Engineer: How does a nanobody grip a surface crowded with acidic side chains, with only a few hydrophobic ones among them? That is the problem at this site on a 2Fe-2S ferredoxin from Nitrospirota.

The target sequence: MSMPHVTFLHSQGRSGSVPRNTTLLDAAKELGFPLNHDCGGNASCTTCRVEVQSGGEHLSEIDFEEQDLLDREALSEPWHRLGCQAKVLGDVIVKVPETKWAAPTTEKSEAQGVDIR

The starting nanobody: QVQLVESGGGLVQAGGSLRLSCAASGSISSLRLAGWYRQAPGKQREVVATSRSDRPPDYADSVKGRFTISRDNDKNTVDLQMNNLKPEDTADYYCRALFLLPGGLYPTYWGQGTQVTVSS

This is the structural model for those sequences.
């Protein structure tokens, strides 16, 4: 079974293959993309949020804890997922908001860059 | 368009039981996540029980062992059996559902609520 391919659409975005069941947050770390995670991946903030563009059915099932946090932050649109909670089960493309990041320059040089506007 | 309608609330004595039912109407393609929330006066709405398509249900600690969530695909309902009710279970109870749409999108739907009052 081939490894899922994840694309992070962002001005400094990356794409690449990761093991099945890798969270989007961990996939971003693997690919050198500094996705925010102020709460350390504990589903207590929305700084790791992404917007599903395609392949969202290849992400693990959203739960109410995740959806409630998104709702509380006025992110109730159906394409929002928290990167620390969504596990990759197949190919997926997500957009990362251009807002604030983790500290710059933690990206891996091997990751394939993908830029979006 | 999906509509959720709750029923089964009412007044019950402490130690008693109630069964809440959430009937879904309209076109349903893929129900991935359904559950019951409650909101007591002056408190935040909280999830009480969650029914998932691919794993056992989850419950809030305060209701484990007393409440049971179940699905009935033939009746298109999500039910909450509430046993050994306590006054602190008094709340408005709301059904919620998330459906998987093409493209992997999860629109969410709420019922209008049903009141449960547990007298001591």
């Amino acid at each position: 079974m081939s490894m899922p391919h994840v694309t992070f659409l962002h001005s400094q975005g990356r794409s690449g293959s990761v093991p099945r069941n890798t969270t989007l947050l961990d996939a971003a770390k693997e690919l050198g993309f500094p996705l925010n995670h102020d709460c350390g991946g504990n589903a207590s903030c929305t700084t790791c949020r992404v917007e599903v563009q395609s392949g969202g059915e290849h992400l693990s099932e959203i739960d109410f804890e995740e959806q409630d946090l998104l709702d509380r932050e006025a992110l109730s649109e159906p394409w929002h997922r928290l990167g620390c909670q969504a596990k990759v089960l197949g190919d997926v493309i997500v957009k990362v908001p251009e807002t604030k990041w983790a500290a710059p320059t933690t990206e891996k040089s091997e990751a394939q860059g993908v830029d979006i506007r | 368009q999906v509509q959720l309608v709750e029923s089964g609330g009412g007044l019950v004595q402490a130690g008693g039981s109630l069964r809440l039912s959430c009937a879904a109407s309209g076109s349903i393609s893929s129900l991935r996540l359904a559950g019951w929330y409650r909101q007591a006066p002056g408190k935040q709405r909280e999830v009480v029980a969650t029914s998932r398509s691919d794993r056992p249900p989850d419950y809030a600690d305060s209701v484990k062992g007393r409440f049971t969530i179940s699905r009935d695909n033939d009746k298109n309902t999500v039910d909450l059996q509430m046993n050994n009710l306590k006054p602190e279970d008094t709340a408005d109870y709301y059904c919620r559902a998330l459906f998987l749409l093409p493209g992997g999108l999860y629109p969410t739907y709420w019922g209008q609520g049903t009141q449960v009052t547990v007298s001591s």

Analyst: Every structure and outcome here is computed, and none is measured. Numbering runs sequentially along each chain, with no antibody scheme. The target offers a helical stretch with Phe64, Gln67, Asp68 and Asp71, and loops bearing Glu57, Glu61, Ile62, Asp63, Pro78 and Trp79. Each design is compared with the parent, the best nanobody so far.

Engineer: What do R52Q in CDR2 and L105F and Y106F in CDR3 do?

Analyst: Predicted affinity falls. In the parent, Arg52 forms a salt bridge with the target's Asp63, while Leu105 rests on target Pro78 and Trp79, and Tyr106 on target Ile62. The mutant has no reliable pose, so the cause is unclear.

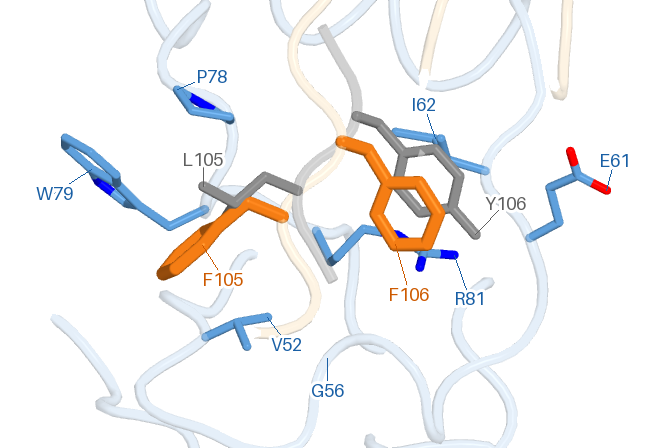
Y106F and L105F near target Ile62, Pro78 and Trp79, with old side chains gray, new ones orange and target residues blue. Only one of the repeated predictions is pictured each time, with dashes for its possible hydrogen bonds; only those that persist from model to model count as bonds in the text.

Engineer: And G35V in CDR1, with G104F and Y106D?

Analyst: That is computed to be unfavorable, with no dependable pose. The parent's Gly104 hydrogen-bonds through its backbone to target Glu57, and Gly35 grazes target Phe64. Replacing glycines may crowd the fit, and aspartate brings negative charge to an acidic surface.

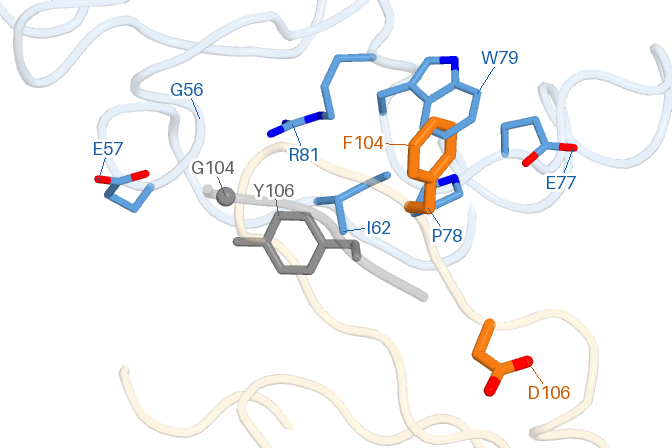
Y106D and G104F laid onto the parent's pose, near target Glu57, Ile62 and Pro78.

Engineer: What about D54Y, R96M and G104K?

Analyst: A predicted loss, and the complex is uncertain. Arg96 in the parent's CDR3 pairs with target Asp68 and Asp71, which neutral methionine cannot do. That may outweigh any relief from removing the CDR2 Asp54 near target Glu61, though neither effect is isolated.

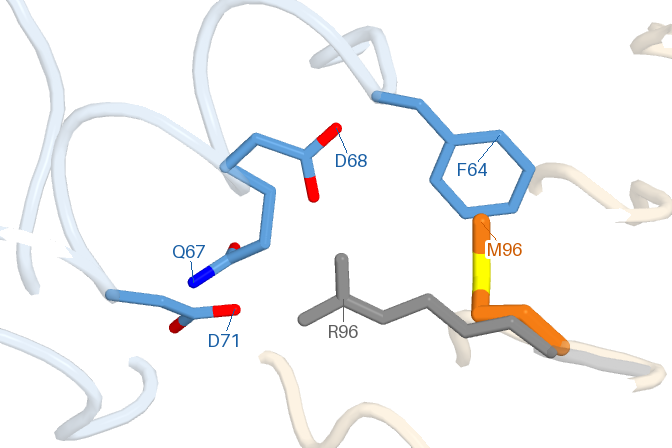
R96M laid onto the parent's pose, beside target Phe64, Gln67, Asp68 and Asp71.

Engineer: How do L100V and G104D fare in CDR3?

Analyst: They come out behind in the prediction, without a trustworthy pose. The parent's Leu100 only brushes target Glu57, but Gly104 bonds to it. An aspartate there could repel the glutamate or restrict the loop.

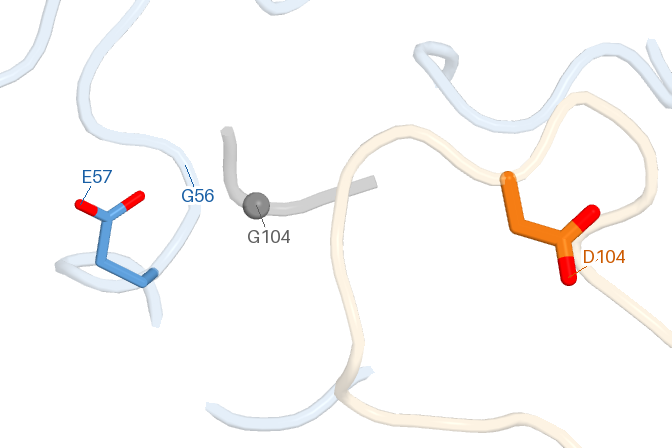
G104D laid onto the parent's pose, near target Gly56 and Glu57.

Engineer: Take A34T, L105Y and P107Q.

Analyst: Predicted affinity is about level. Tyr105 keeps leucine's contacts with target Pro78 and Trp79, rests on target Val52, and hydrogen-bonds to the target backbone at Val52 and Gln53. Meanwhile the binder's Arg52 trades its salt bridge for a bond to target Ile62's backbone. Positions 34 and 107 remain peripheral, and the parent stays.

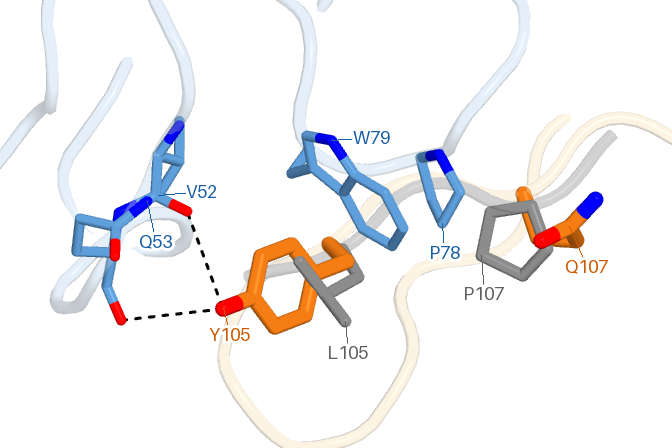
L105Y and P107Q near target Val52, Gln53, Pro78 and Trp79.

Engineer: What happens with R32G in CDR1 and G103A in CDR3?

Analyst: The prediction is essentially unchanged. Glycine gives up most of Arg32's contact with target Glu61, and Ala103 skims target Val52, Gly56 and Glu57 as glycine did. Neither original residue seems essential in this parent, which is kept.

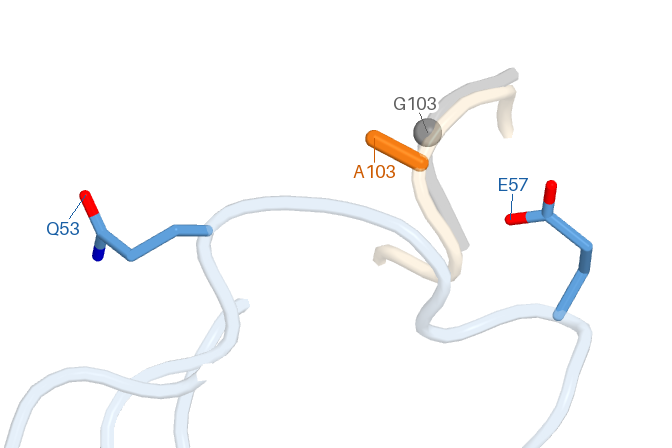
G103A near target Gln53 and Glu57.

Engineer: And A34F, G35I and P107I?

Analyst: Predicted affinity is lower, with no convincing pose. The parent's Ala34 and Gly35 lie at the fringe of target Phe64, and Pro107 at the edge of target Pro78. Larger side chains might disturb the nanobody's own packing, but the contacts don't establish that.

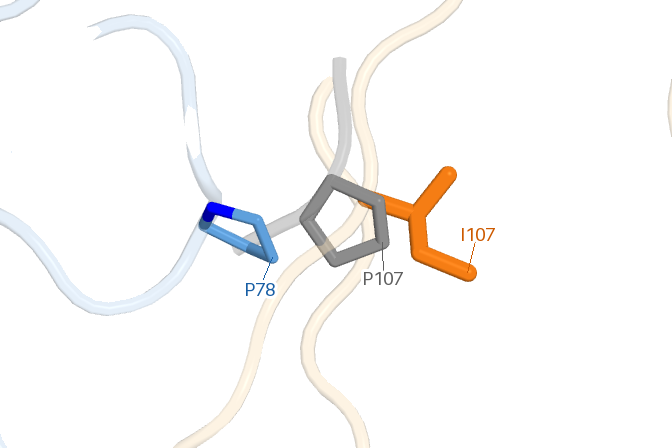
P107I laid onto the parent's pose, beside target Pro78.

Engineer: What of L33I in CDR1 and T108S in CDR3?

Analyst: A predicted gain, and this design becomes the parent. Leu33 lay against target Asp63 and Phe64, whereas Ile33 meets Glu61, Ile62 and Phe64. Branching nearer the backbone may suit that stretch. Position 108 makes no consistent contact before or after, so isoleucine is the likelier, though unproven, contributor.

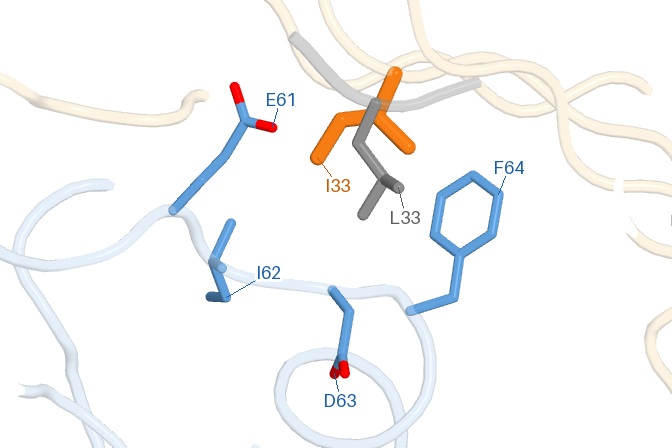
L33I against target Glu61, Ile62, Asp63 and Phe64.

Engineer: How do G103R and Y106T compare?

Analyst: Predicted affinity holds roughly steady, so neither is kept. In this parent, Gly103 bonds backbone to backbone with target Gly56 and Glu57. Arg103 retains the Gly56 bond, and the binder's Gly104 picks up Glu57. Thr106 loses tyrosine's contact with target Glu61 but keeps Ile62 and the backbone bond to Pro78, so a ring appears optional.

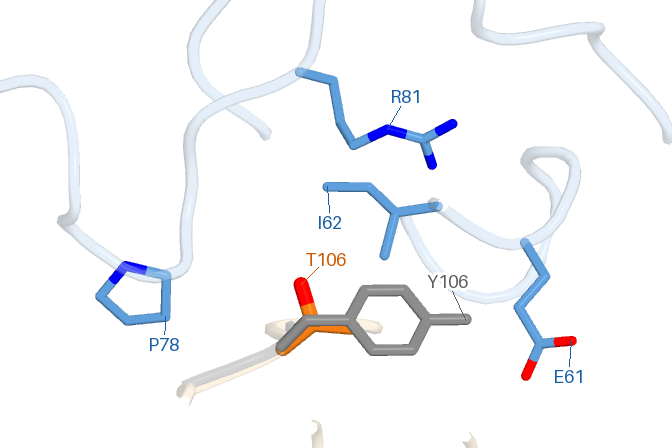
Y106T near target Glu61, Ile62 and Pro78.

Engineer: And R32K, Y106M and S108Y?

Analyst: Predicted affinity falls sharply, and no reliable pose emerges. The parent's Arg32 now has a salt bridge to target Glu61, which lysine may not reproduce. Methionine replaces the ring against target Ile62, and tyrosine adds bulk where serine had no regular contact. Any of these could be responsible.

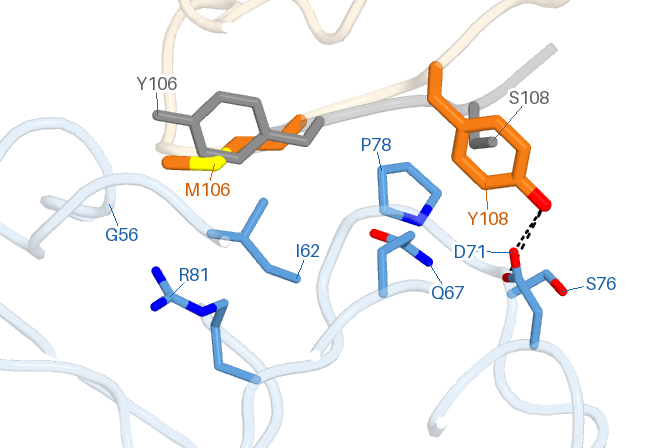
Y106M and S108Y near target Ile62, Gln67, Asp71 and Pro78.

Engineer: What about G103P with Y106F?

Analyst: They roughly tie with the parent in the prediction and are not carried forward. Pro103 keeps the backbone bond to target Gly56, loses the one to Glu57 and touches target Ser54. Phe106 reproduces tyrosine's contacts, suggesting that the hydroxyl adds little.

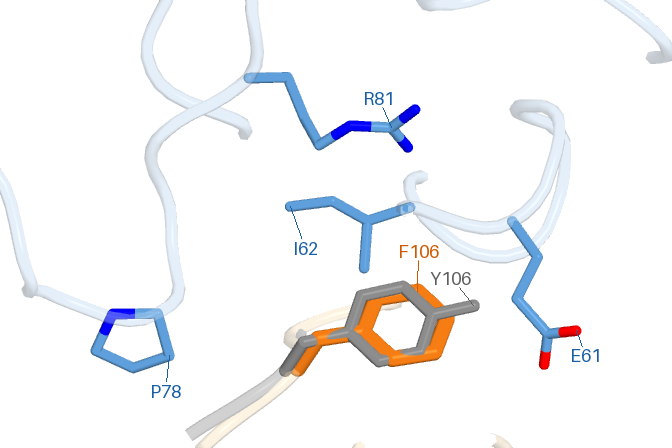
Y106F near target Glu61, Ile62 and Pro78.

Engineer: Consider R52Q with P107A.

Analyst: Predicted affinity rises greatly, giving a new parent. The binder's Arg52 had a salt bridge to target Glu61 and a hydrogen bond to the Ile62 backbone. Gln52 keeps the latter, and its neutral amide lies against Glu61 and hydrogen-bonds to it. Ala107 drops proline's contact with target Pro78, which the binder's Leu101 now meets, perhaps because CDR3 resettles. R52Q also appeared in a losing combination, so it cannot take the credit alone.

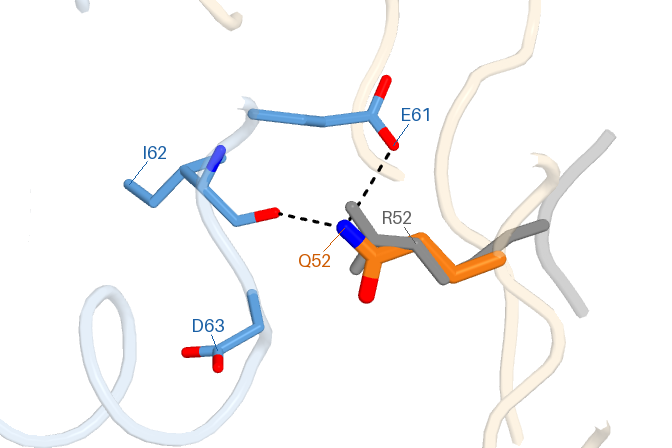
R52Q beside target Glu61, Ile62 and Asp63.

Engineer: What do G35D and L98F do?

Analyst: They bring a large predicted loss, with no credible pose. The parent's Leu98, in CDR3, fits against target Phe64 and Gln67, where a ring may be too bulky. Asp35 could also bury a charge beside that phenylalanine.

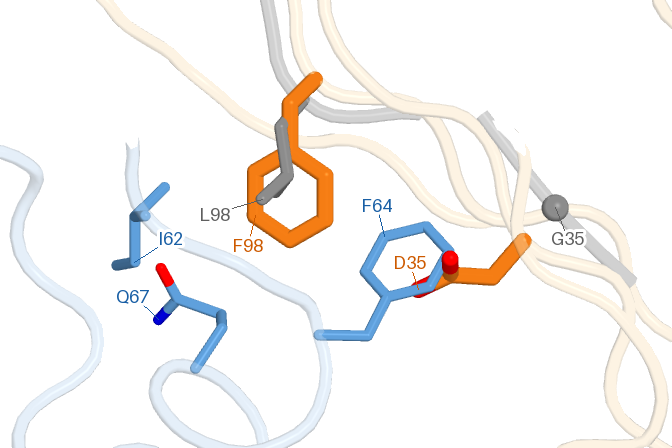
L98F and G35D laid onto the parent's pose, near target Ile62, Phe64 and Gln67.

Engineer: And R32N with Y106F?

Analyst: This design comes out behind in the prediction. Asn32 loses arginine's salt bridge and its steady contact with target Glu61. Phe106 still covers target Glu61 and Ile62, and the binder's Gly103 gains a backbone bond to target Glu57. The missing bridge is the likelier cause. Glycine was tolerated at 32 earlier, but that parent had no such bridge to lose.

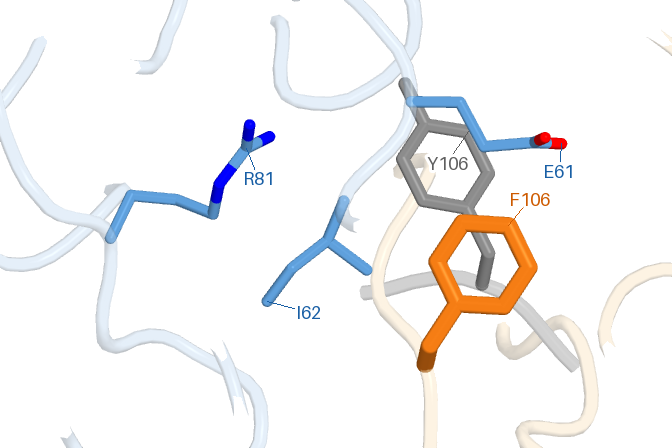
Y106F near target Glu61, Ile62 and Arg81.

Engineer: How about T50N, L98Q and G104P?

Analyst: The set is computed to be strongly unfavorable, and its pose is unresolved. The parent's Thr50, in CDR2, and Leu98 both touch target Phe64, and polar amides may be poor partners for that ring. Proline could also strain the loop near target Gly56 and Glu57.

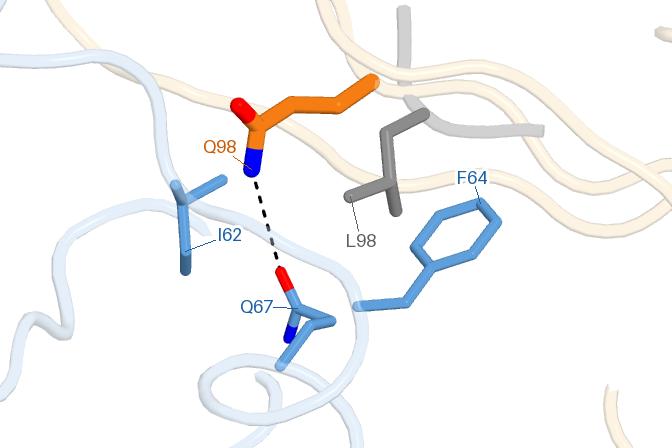
L98Q near target Ile62, Phe64 and Gln67.

Engineer: What follows from Q52E and L105F?

Analyst: Predicted affinity is lower. The binder's Glu52 loses glutamine's hydrogen bonds to target Glu61 and Ile62 and only grazes Asp63, plausibly because a carboxylate cannot donate those bonds and repels nearby acids. Phe105 keeps leucine's contacts with target Val52, Pro78 and Trp79. The binder's Leu101 leaves Pro78, and its Asp54 no longer sits near Glu61.

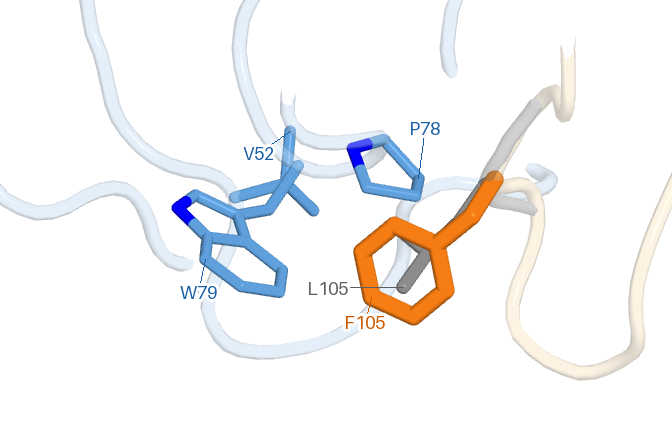
L105F against target Val52, Pro78 and Trp79.

Engineer: And T50A, D58W and L98I?

Analyst: The combination is computed to be favorable and is kept. In CDR2, Asp58 had no steady contact, but Trp58 lies against target Phe64. Ala50 still touches that ring and the framework's Val47 joins in, while the binder's Tyr37 and Arg96 leave it. Ile98 also leaves it, retaining target Gln67. The binder's Ile33 shifts from target Glu61 to Asp63, and Gly103 gains a backbone bond to target Glu57. Smaller alanine may make room for tryptophan, though no mutation is isolated.

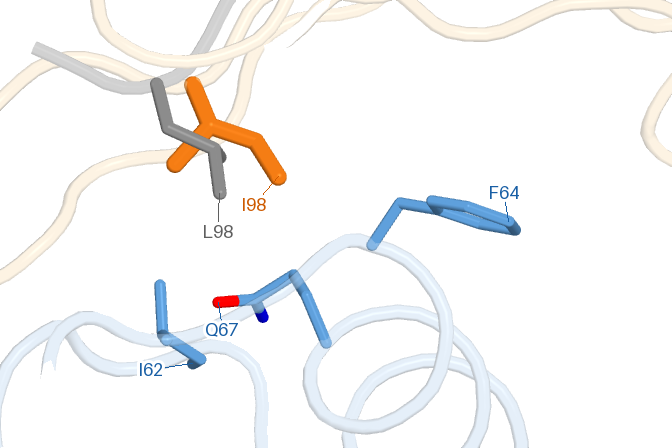
L98I near target Ile62, Phe64 and Gln67.

Engineer: Which design is best overall?

Analyst: That last one, carrying L33I, T50A, R52Q, D58W, L98I, P107A and T108S. Its predicted affinity is far higher than the starting nanobody's, and its interface is modelled with confidence.

Its sequence: QVQLVESGGGLVQAGGSLRLSCAASGSISSLRIAGWYRQAPGKQREVVAASQSDRPPWYADSVKGRFTISRDNDKNTVDLQMNNLKPEDTADYYCRAIFLLPGGLYASYWGQGTQVTVSS

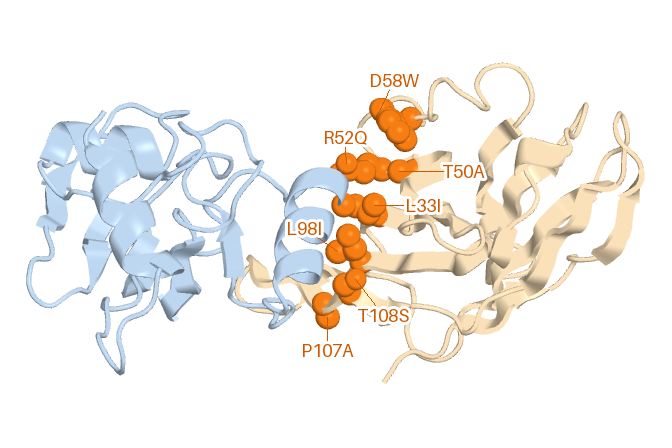
The final complex, with the target pale blue, the binder pale orange and side chains that differ from the start as orange spheres.

Engineer: So what does this target want from a binder?

Analyst: The predictions favor nonpolar side chains around the target's Phe64, supplied by Ile33, Val47, Ala50 and Trp58, with aliphatic Ile98 against the neighboring Gln67. For the target's acids, they favor Arg32 facing Glu61, Arg96 facing Asp68 and Asp71, and Tyr37 hydrogen-bonding to Asp68. Binder position 52 suits a hydrogen-bond donor to the target's Ile62 backbone, here glutamine.

In CDR3, Leu101 and Leu105 cover the target's Pro78 region, and Tyr106 covers target Ile62. The backbone bonds from 103 to target Gly56 and from 106 to target Pro78 survive several different side chains.

The predictions discourage new acids at binder positions 35, 52, 104 and 106, replacing Gly35 or Gly104, and a ring or amide at 98. Those warnings all come from combined mutations, many without a reliable pose, so each remains an inference.